A phenylalanine on a target helix stands out at one end of this binding site, which continues past leucines and a glycine to a cluster of aspartates. The target is a nucleotidyltransferase domain-containing protein from Rhodoferax sp., possibly just one domain of it.

Target sequence: MRGLLSSYPQIRLAKVYGSRAKGNYREGSDIDIALDAPDMTFDAYLKLCGELDDLLLPWDIDLTLLSHIDTPDLLEHIERVGQMLWQKPL

The binder is a 64-residue miniprotein that meets the site with two helices.

Starting binder: NKLSKKEKRKEAVRIARRYDPALREFIKMIAKESGGKVSMQELVRLYRRLRRKMIRIIFEALEQ

The predicted pose of the binder on its target:
């Protein structure tokens, strides 16, 4: 997964912020990942989602761009509980 | 076995990737024509669902 993220220079960092807690894994993701990638196009975002699916990971992963979140409470939650998965080297 | 199950899946993904740009354009067209009535989350779900179905169909066709 980190190798895939590194192939997109638009991605500045990735954080894991969710889990299968009370979420409904019948319709929800097992893992929520937030991307800091303000310059990523919708086309690149879709392509990344498809490539992630090709990895056949055992979890259902939901990938969200931070720029698409307009709820301050969710952004604050991600900042407070998010764990760094990957960060673009300098 | 001419191709293993793993090899067939890799080939199916390779073929599907050839058409992935067209699939993404189709999703973007739906977004445009819906006038924002289809959420980005729904568009991503649709893209992933259609892509998985395409791979499955190609995989099954490779059994010959």
């Amino acid at each position: 997964m980190r190798g895939l993220l590194s192939s997109y220079p638009q991605i500045r960092l990735a954080k894991v912020y969710g889990s299968r807690a009370k979420g409904n894994y019948r319709e929800g993701s097992d893992i929520d990942i937030a991307l800091d990638a303000p310059d990523m196009t919708f086309d690149a975002y879709l392509k990344l989602c498809g490539e992630l699916d090709d990895l056949l990971l055992p979890w259902d992963i939901d990938l969200t761009l931070l720029s698409h979140i307009d709820t301050p409470d969710l952004l604050e939650h991600i900042e407070r509980v998010g764990q760094m998965l990957w960060q673009k080297p300098l | 076995n001419k191709l293993s199950k793993k090899e067939k899946r890799k080939e199916a993904v390779r073929i599907a990737r050839r058409y992935d740009p067209a699939l993404r354009e189709f999703i973007k067209m739906i977004a445009k024509e819906s006038g924002g009535k289809v959420s980005m989350q729904e568009l991503v779900r649709l893209y992933r669902r259609l892509r998985r179905k395409m791979i499955r169909i190609i995989f099954e066709a490779l059994e010959q």

All structures and binding outcomes here are computational estimates, and none has been measured. Each step mutates the template, meaning the best design so far, and is compared with it. Residues belong to the binder unless marked as the target's.

## Step 1: Val44 and Arg51

On the second helix, Val44 touches target Tyr45, while Arg51 hydrogen-bonds to the target's Gly50 backbone and pairs with its Asp54. What follows from isoleucine in place of Val44 and asparagine in place of Arg51?

Prediction: The design ranks far lower. Ile44 adds target Phe42, but Asn51 only grazes the surface. Losing arginine's reach and charge is the likelier cause, though neither mutation is tested alone.

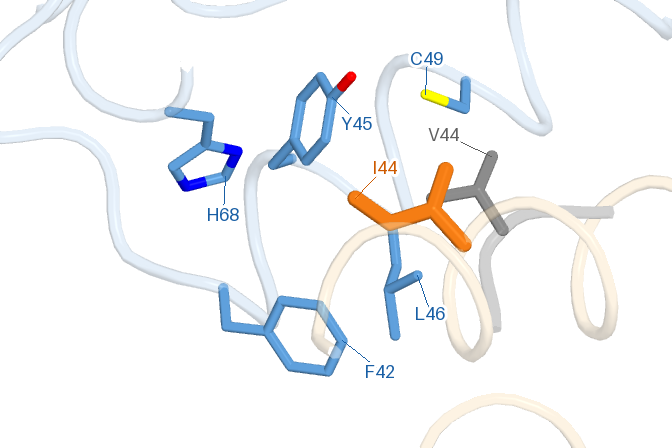
Isoleucine (orange) in place of Val44 (gray), with target residues including Phe42 and Tyr45 in blue. Dashes in these pictures mark polar contacts in a single prediction; a bond that most other predictions lack is treated as absent in the text.

## Step 2: Arg9 and Arg17

On the first helix, Arg9 rests against target Leu56, and Arg17 forms a salt bridge with target Asp54. How do histidine in place of Arg9 and phenylalanine in place of Arg17 fare?

Prediction: They are expected to hurt. His9 still meets the leucine, but Phe17 finds no lasting partner, suggesting that the salt bridge matters.

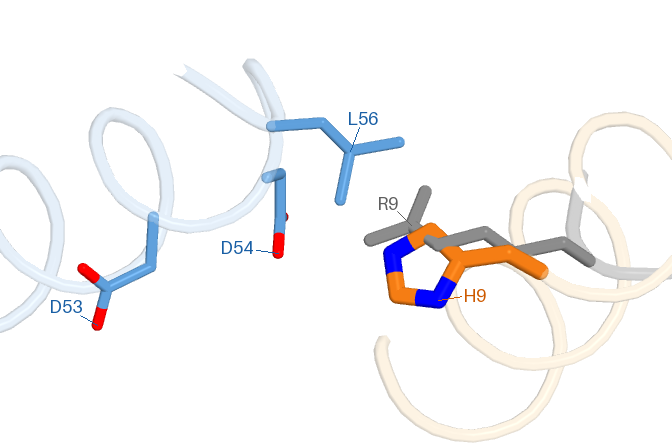
Histidine in place of Arg9, near target Asp54 and Leu56.

## Step 3: Arg24 and Arg51

Arg24, on the first helix, pairs with target Asp43 and lies across target Leu46 and Lys47. Arg51 holds target Gly50 and Asp54. What about lysine in place of Arg24 and tyrosine in place of Arg51?

Prediction: Predicted affinity is far lower. The binder cannot be placed reliably, so its new contacts are unknown. Disturbing two salt bridges may be responsible.

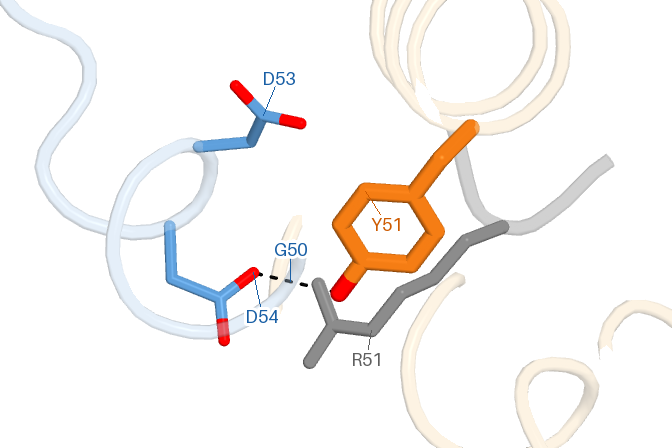
Tyrosine in place of Arg51, with target Gly50, Asp53 and Asp54.

## Step 4: Arg9 and Tyr47

Arg9 touches target Leu56, and Tyr47, on the second helix, covers target Leu46. What comes of leucine in place of Arg9 and valine in place of Tyr47?

Prediction: This pair ranks lower. Leu9 keeps its partner, but Val47 has no stable contact, and Arg24 loses its salt bridge. Valine is probably too short to span the gap.

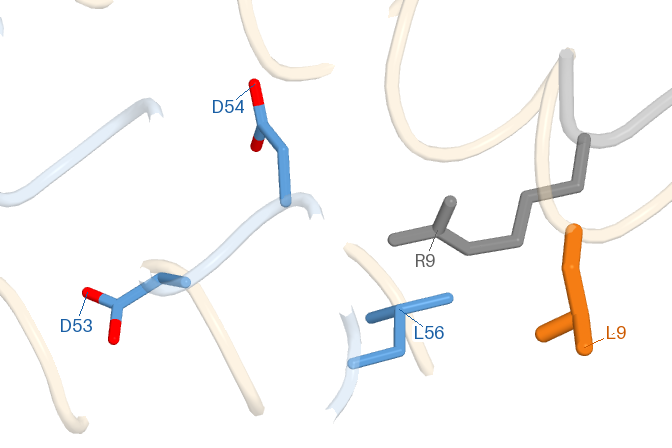
Leucine in place of Arg9, near target Asp54 and Leu56.

## Step 5: Arg24 and Glu25

Target Asp43 pairs with Arg24 but also lies near the like charge of Glu25. What is the effect of methionine in place of Arg24 and isoleucine in place of Glu25?

Prediction: Predicted affinity is lower. Met24 touches target Asp43 and Leu46 without a salt bridge, and Ile25 has no regular partner. The lost attraction seems to outweigh any relief from repulsion.

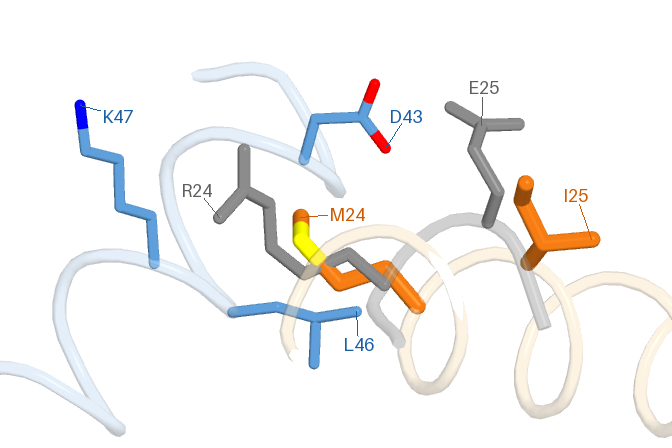
Methionine in place of Arg24 and isoleucine in place of Glu25, with target Asp43, Leu46 and Lys47.

## Step 6: Lys28

Lys28, on the first helix, leans on target Phe42 and pairs with target Asp43. How does tyrosine in place of Lys28 compare?

Prediction: It ranks lower. Tyr28 touches both residues and hydrogen-bonds to the aspartate, but this apparently fails to repay the lost salt bridge.

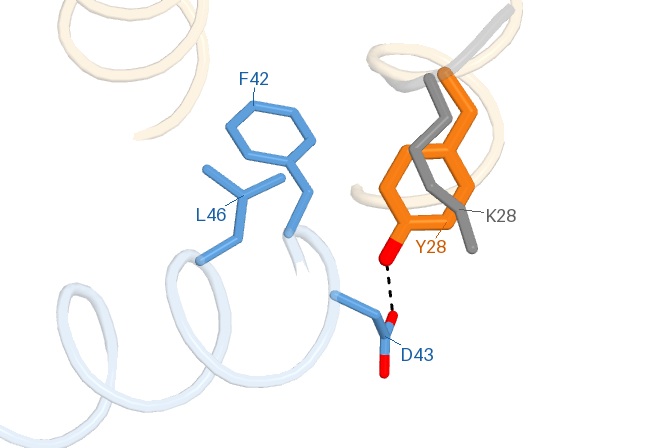
Tyrosine in place of Lys28, with target Phe42, Asp43 and Leu46.

## Step 7: Val13

Val13, on the first helix, just brushes target Asp54. What follows from isoleucine in place of Val13?

Prediction: The mutation is expected to help, and it enters the template. Ile13 reaches target Asp54 and Leu56, and Arg17 now also nestles against that aspartate. The extra carbon probably fills a small gap.

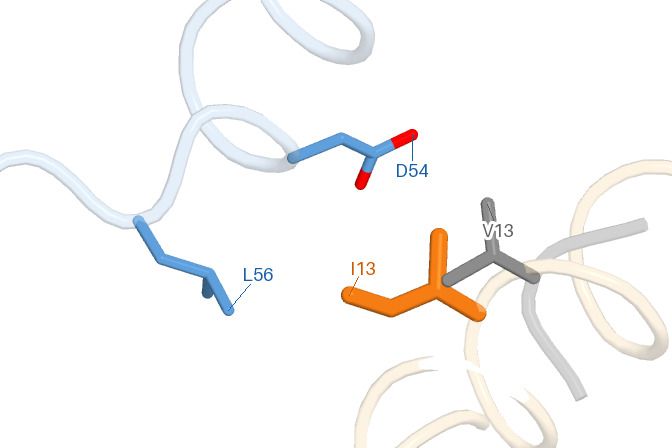
Isoleucine in place of Val13, with target Asp54 and Leu56.

## Step 8: Arg45 and Arg51

Arg45 has no consistent partner, whereas Arg51 engages target Gly50 and Asp54. What about lysine in place of Arg45 and tyrosine in place of Arg51?

Prediction: The variant ranks far lower, and no dependable arrangement of the complex emerges. Both designs containing Tyr51 behave this way, which casts suspicion on it without isolating it.

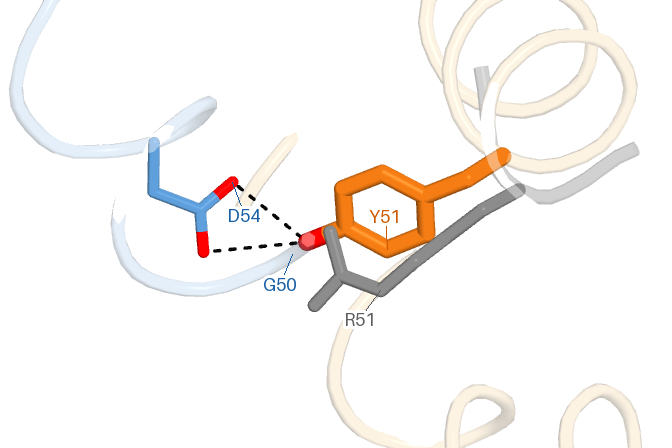
Tyrosine in place of Arg51, with target Gly50 and Asp54.

## Step 9: Ile27

In the current template, Ile27 on the first helix touches target Phe42 and Leu46. How does leucine in place of Ile27 fare?

Prediction: Predicted affinity is lower. Leu27 only skims target Leu46, and Tyr47 slips off target Gly50. The two side chains are equal in size, so the position of the branch probably matters.

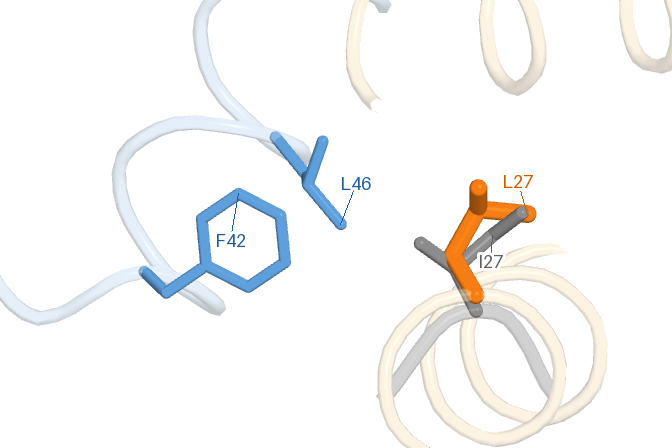
Leucine in place of Ile27, with target Phe42 and Leu46.

## Step 10: Val44 and Arg48

Val44 touches target Tyr45. One turn along, Arg48 pairs with the target's Asp53 and Asp60 and hydrogen-bonds to its Ile61 backbone. What comes of tryptophan in place of Val44 and glutamate in place of Arg48?

Prediction: They are expected to hurt greatly. The modelled complex is too uncertain to reveal contacts. Glutamate may repel the aspartates, and tryptophan may crowd the interface.

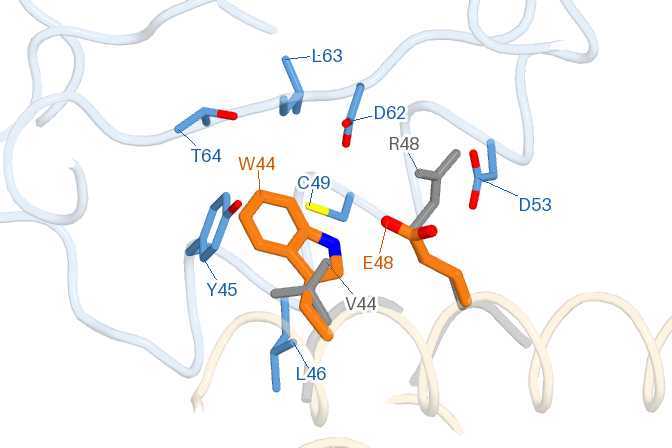
Tryptophan in place of Val44 and glutamate in place of Arg48, overlaid on the template's pose near target Tyr45, Cys49 and Asp53.

## Step 11: Ile27 and Arg48

Ile27 meets target Phe42 and Leu46, and Arg48 bridges target Asp53 and Asp60. What happens with valine in place of Ile27 and threonine in place of Arg48?

Prediction: The design ranks far lower. Val27 keeps only the leucine, and Thr48 loses its hold on the target. Arg52 picks up target Asp53, apparently too little to compensate for two shortened side chains.

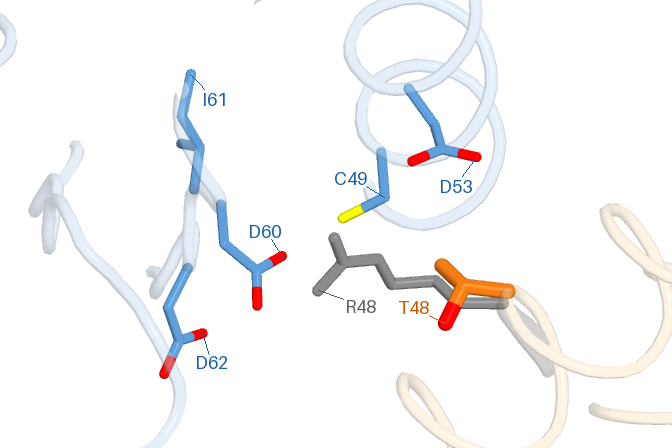
Threonine in place of Arg48, near target Asp53, Asp60 and Ile61.

## Step 12: Arg24

Arg24 spans target Asp43, Leu46 and Lys47, forming a salt bridge with the first. What does lysine in place of Arg24 do alone?

Prediction: Predicted affinity is far lower. Lys24 retains target Leu46 and Lys47 but misses the aspartate, and Tyr47 loses a hydrogen bond. Arginine's longer reach and forked tip appear to matter beyond its charge.

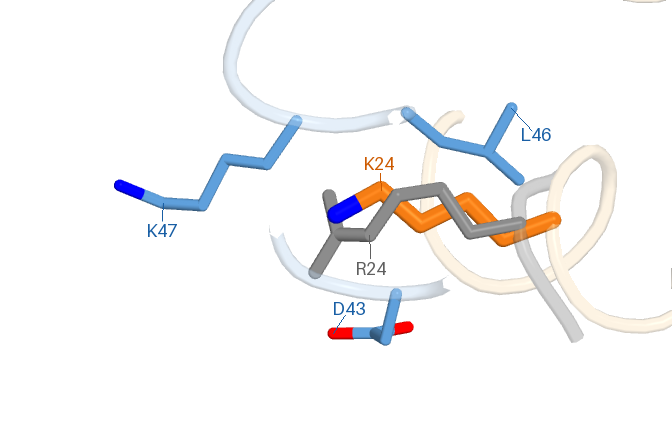
Lysine in place of Arg24, with target Asp43, Leu46 and Lys47.

## Step 13: Tyr47 and Arg48

Tyr47 covers target Leu46 and Gly50 and hydrogen-bonds to that leucine's backbone. Arg48 engages target Asp53, Asp60 and Ile61. How do phenylalanine in place of Tyr47 and lysine in place of Arg48 compare?

Prediction: Together they rank far lower. Phe47 touches the leucine without a hydrogen bond. Lys48 keeps the bond to the target's Ile61 backbone but cedes both salt bridges to Arg52. Either loss could explain the drop.

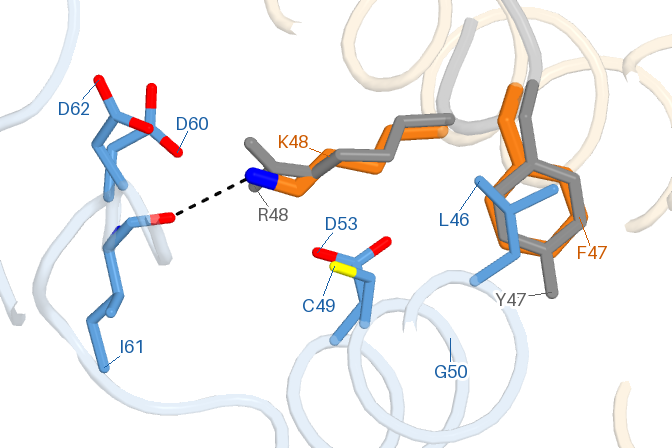
Phenylalanine in place of Tyr47 and lysine in place of Arg48, near target Leu46, Asp53 and Asp60.

## Step 14: Leu43

Leu43, on the second helix, sits against target Phe42. What follows from lysine in place of Leu43?

Prediction: It is expected to hurt. Lys43 touches the same ring, so the contacts offer no explanation, though partly burying a charge may be costly.

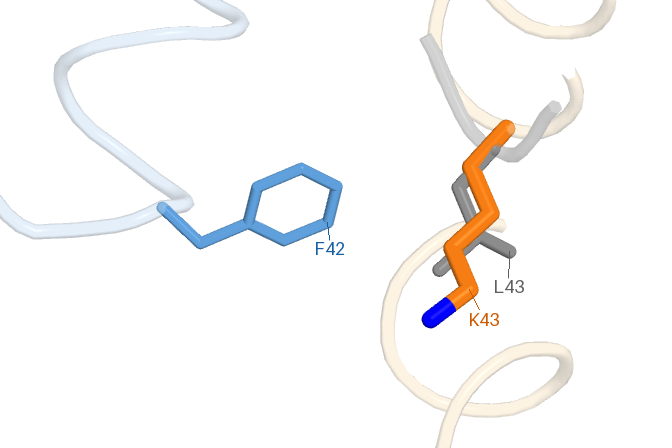
Lysine in place of Leu43, with target Phe42.

## Step 15: Glu11

Glu11, on the first helix, makes no sustained contact with the target. What about leucine in place of Glu11?

Prediction: Predicted affinity is essentially unchanged, and the template keeps Glu11. Leu11 also lacks a partner, which probably explains the indifference.

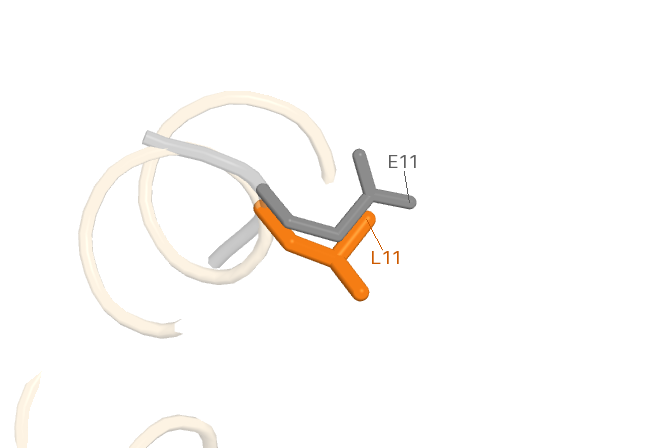
Leucine in place of Glu11, with no target residue near enough to show.

## Step 16: Ile13 and Arg24

Ile13 touches target Asp54 and Leu56, while Arg24 pairs with target Asp43. What is the effect of arginine in place of Ile13 and glutamate in place of Arg24?

Prediction: The variant ranks far lower. Arg13 keeps the leucine and gains a salt bridge with target Asp54, but Glu24 sets a negative charge beside target Asp43. That reversal likely dominates.

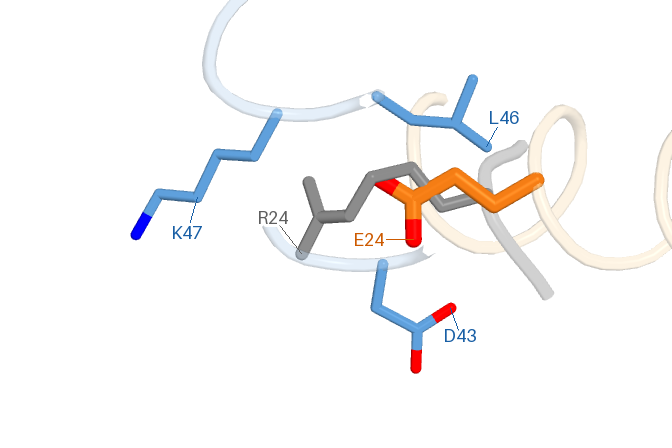
Glutamate in place of Arg24, with target Asp43, Leu46 and Lys47.

## Step 17: Tyr47 and Lys53

Tyr47 lies over target Leu46 and Gly50, and Lys53 has no regular partner. What comes of leucine in place of Tyr47 and arginine in place of Lys53?

Prediction: The pair is expected to hurt severely. Neither new residue holds a target contact, and Arg24 loses its salt bridge. Removing the tyrosine may unsettle the surrounding interface, as in step 4.

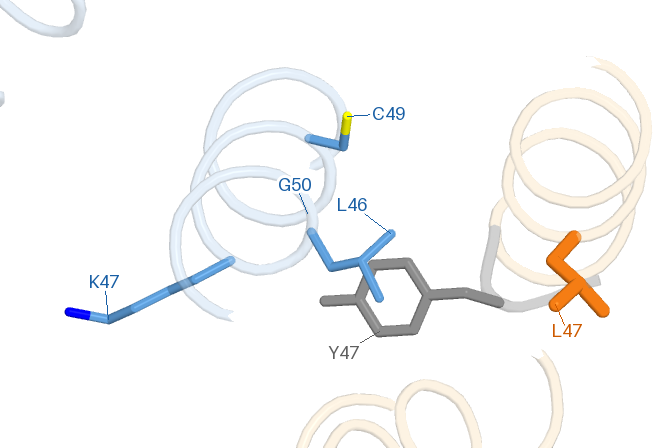
Leucine in place of Tyr47, near target Leu46 and Gly50.

## Step 18: Arg17 and Met40

Arg17 pairs with target Asp54, and Met40, on the second helix, touches target Phe42. How do serine in place of Arg17 and glutamine in place of Met40 fare?

Prediction: They rank lower. Gln40 keeps the ring contact and hydrogen-bonds to target His68, but Ser17 hardly reaches the aspartate. As in step 2, the missing salt bridge is a plausible cause.

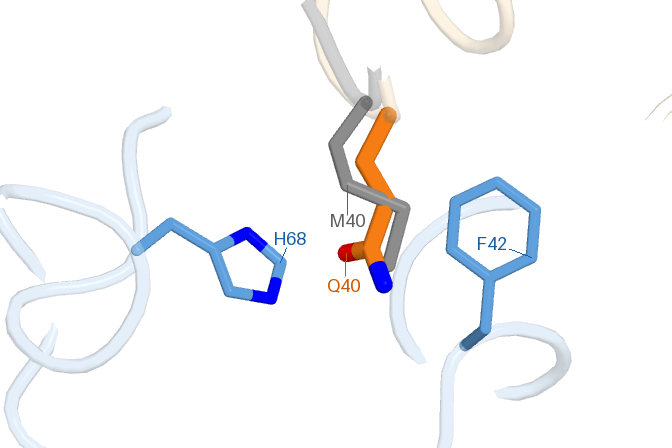
Glutamine in place of Met40, with target Phe42 and His68.

## Step 19: Lys28 and Met40

Lys28 and Met40 both touch target Phe42, and Lys28 also pairs with target Asp43. What happens with leucine in place of Lys28 and lysine in place of Met40?

Prediction: Predicted affinity is higher, and both mutations enter the template. Leu28 rests on target Phe42 and Asp43, Lys40 touches target Phe42 and His68, and Val44 gains target Leu46 and Cys49. Closer packing may outweigh the lost salt bridge, though neither mutation can be credited alone.

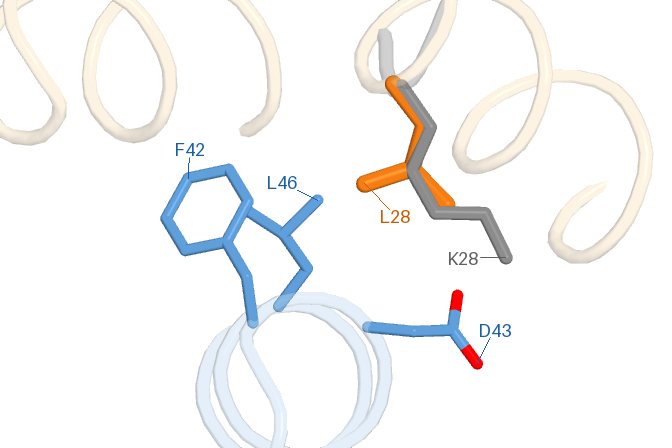
Leucine in place of Lys28, with target Phe42, Asp43 and Leu46.

## What the target wants

The best design ranks far higher than the start and has a confidently predicted interface. It carries isoleucine in place of Val13, leucine in place of Lys28 and lysine in place of Met40.

Final binder: NKLSKKEKRKEAIRIARRYDPALREFILMIAKESGGKVSKQELVRLYRRLRRKMIRIIFEALEQ

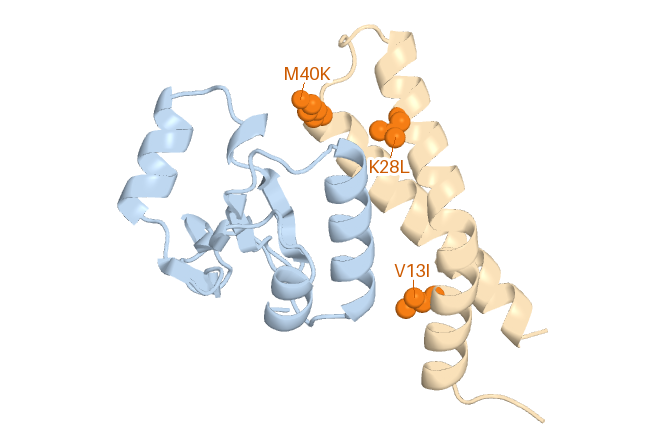
The whole final complex, with the target pale blue, the binder pale orange and the mutated side chains as orange spheres.

The predictions favor arginines facing the target's aspartates: Arg24 for target Asp43, Arg48 for target Asp53 and Asp60, and Arg17 and Arg51 for target Asp54. The evidence is cleanest for Arg24, where even lysine falls far short. The other three are changed only in paired mutations.

Around these charges, the predictions favor closely fitted side chains: Ile13 against target Leu56, Ile27 and Tyr47 over target Leu46, and nonpolar Leu43 beside target Phe42. Leu28 and Lys40 are favored as a pair at that same ring.

They disfavor acidic residues facing the aspartates, tyrosine at position 28, lysine at 43, and shorter side chains at 47. Even conservative swaps are best avoided where they give up a well-placed branch, hydroxyl or arginine tip.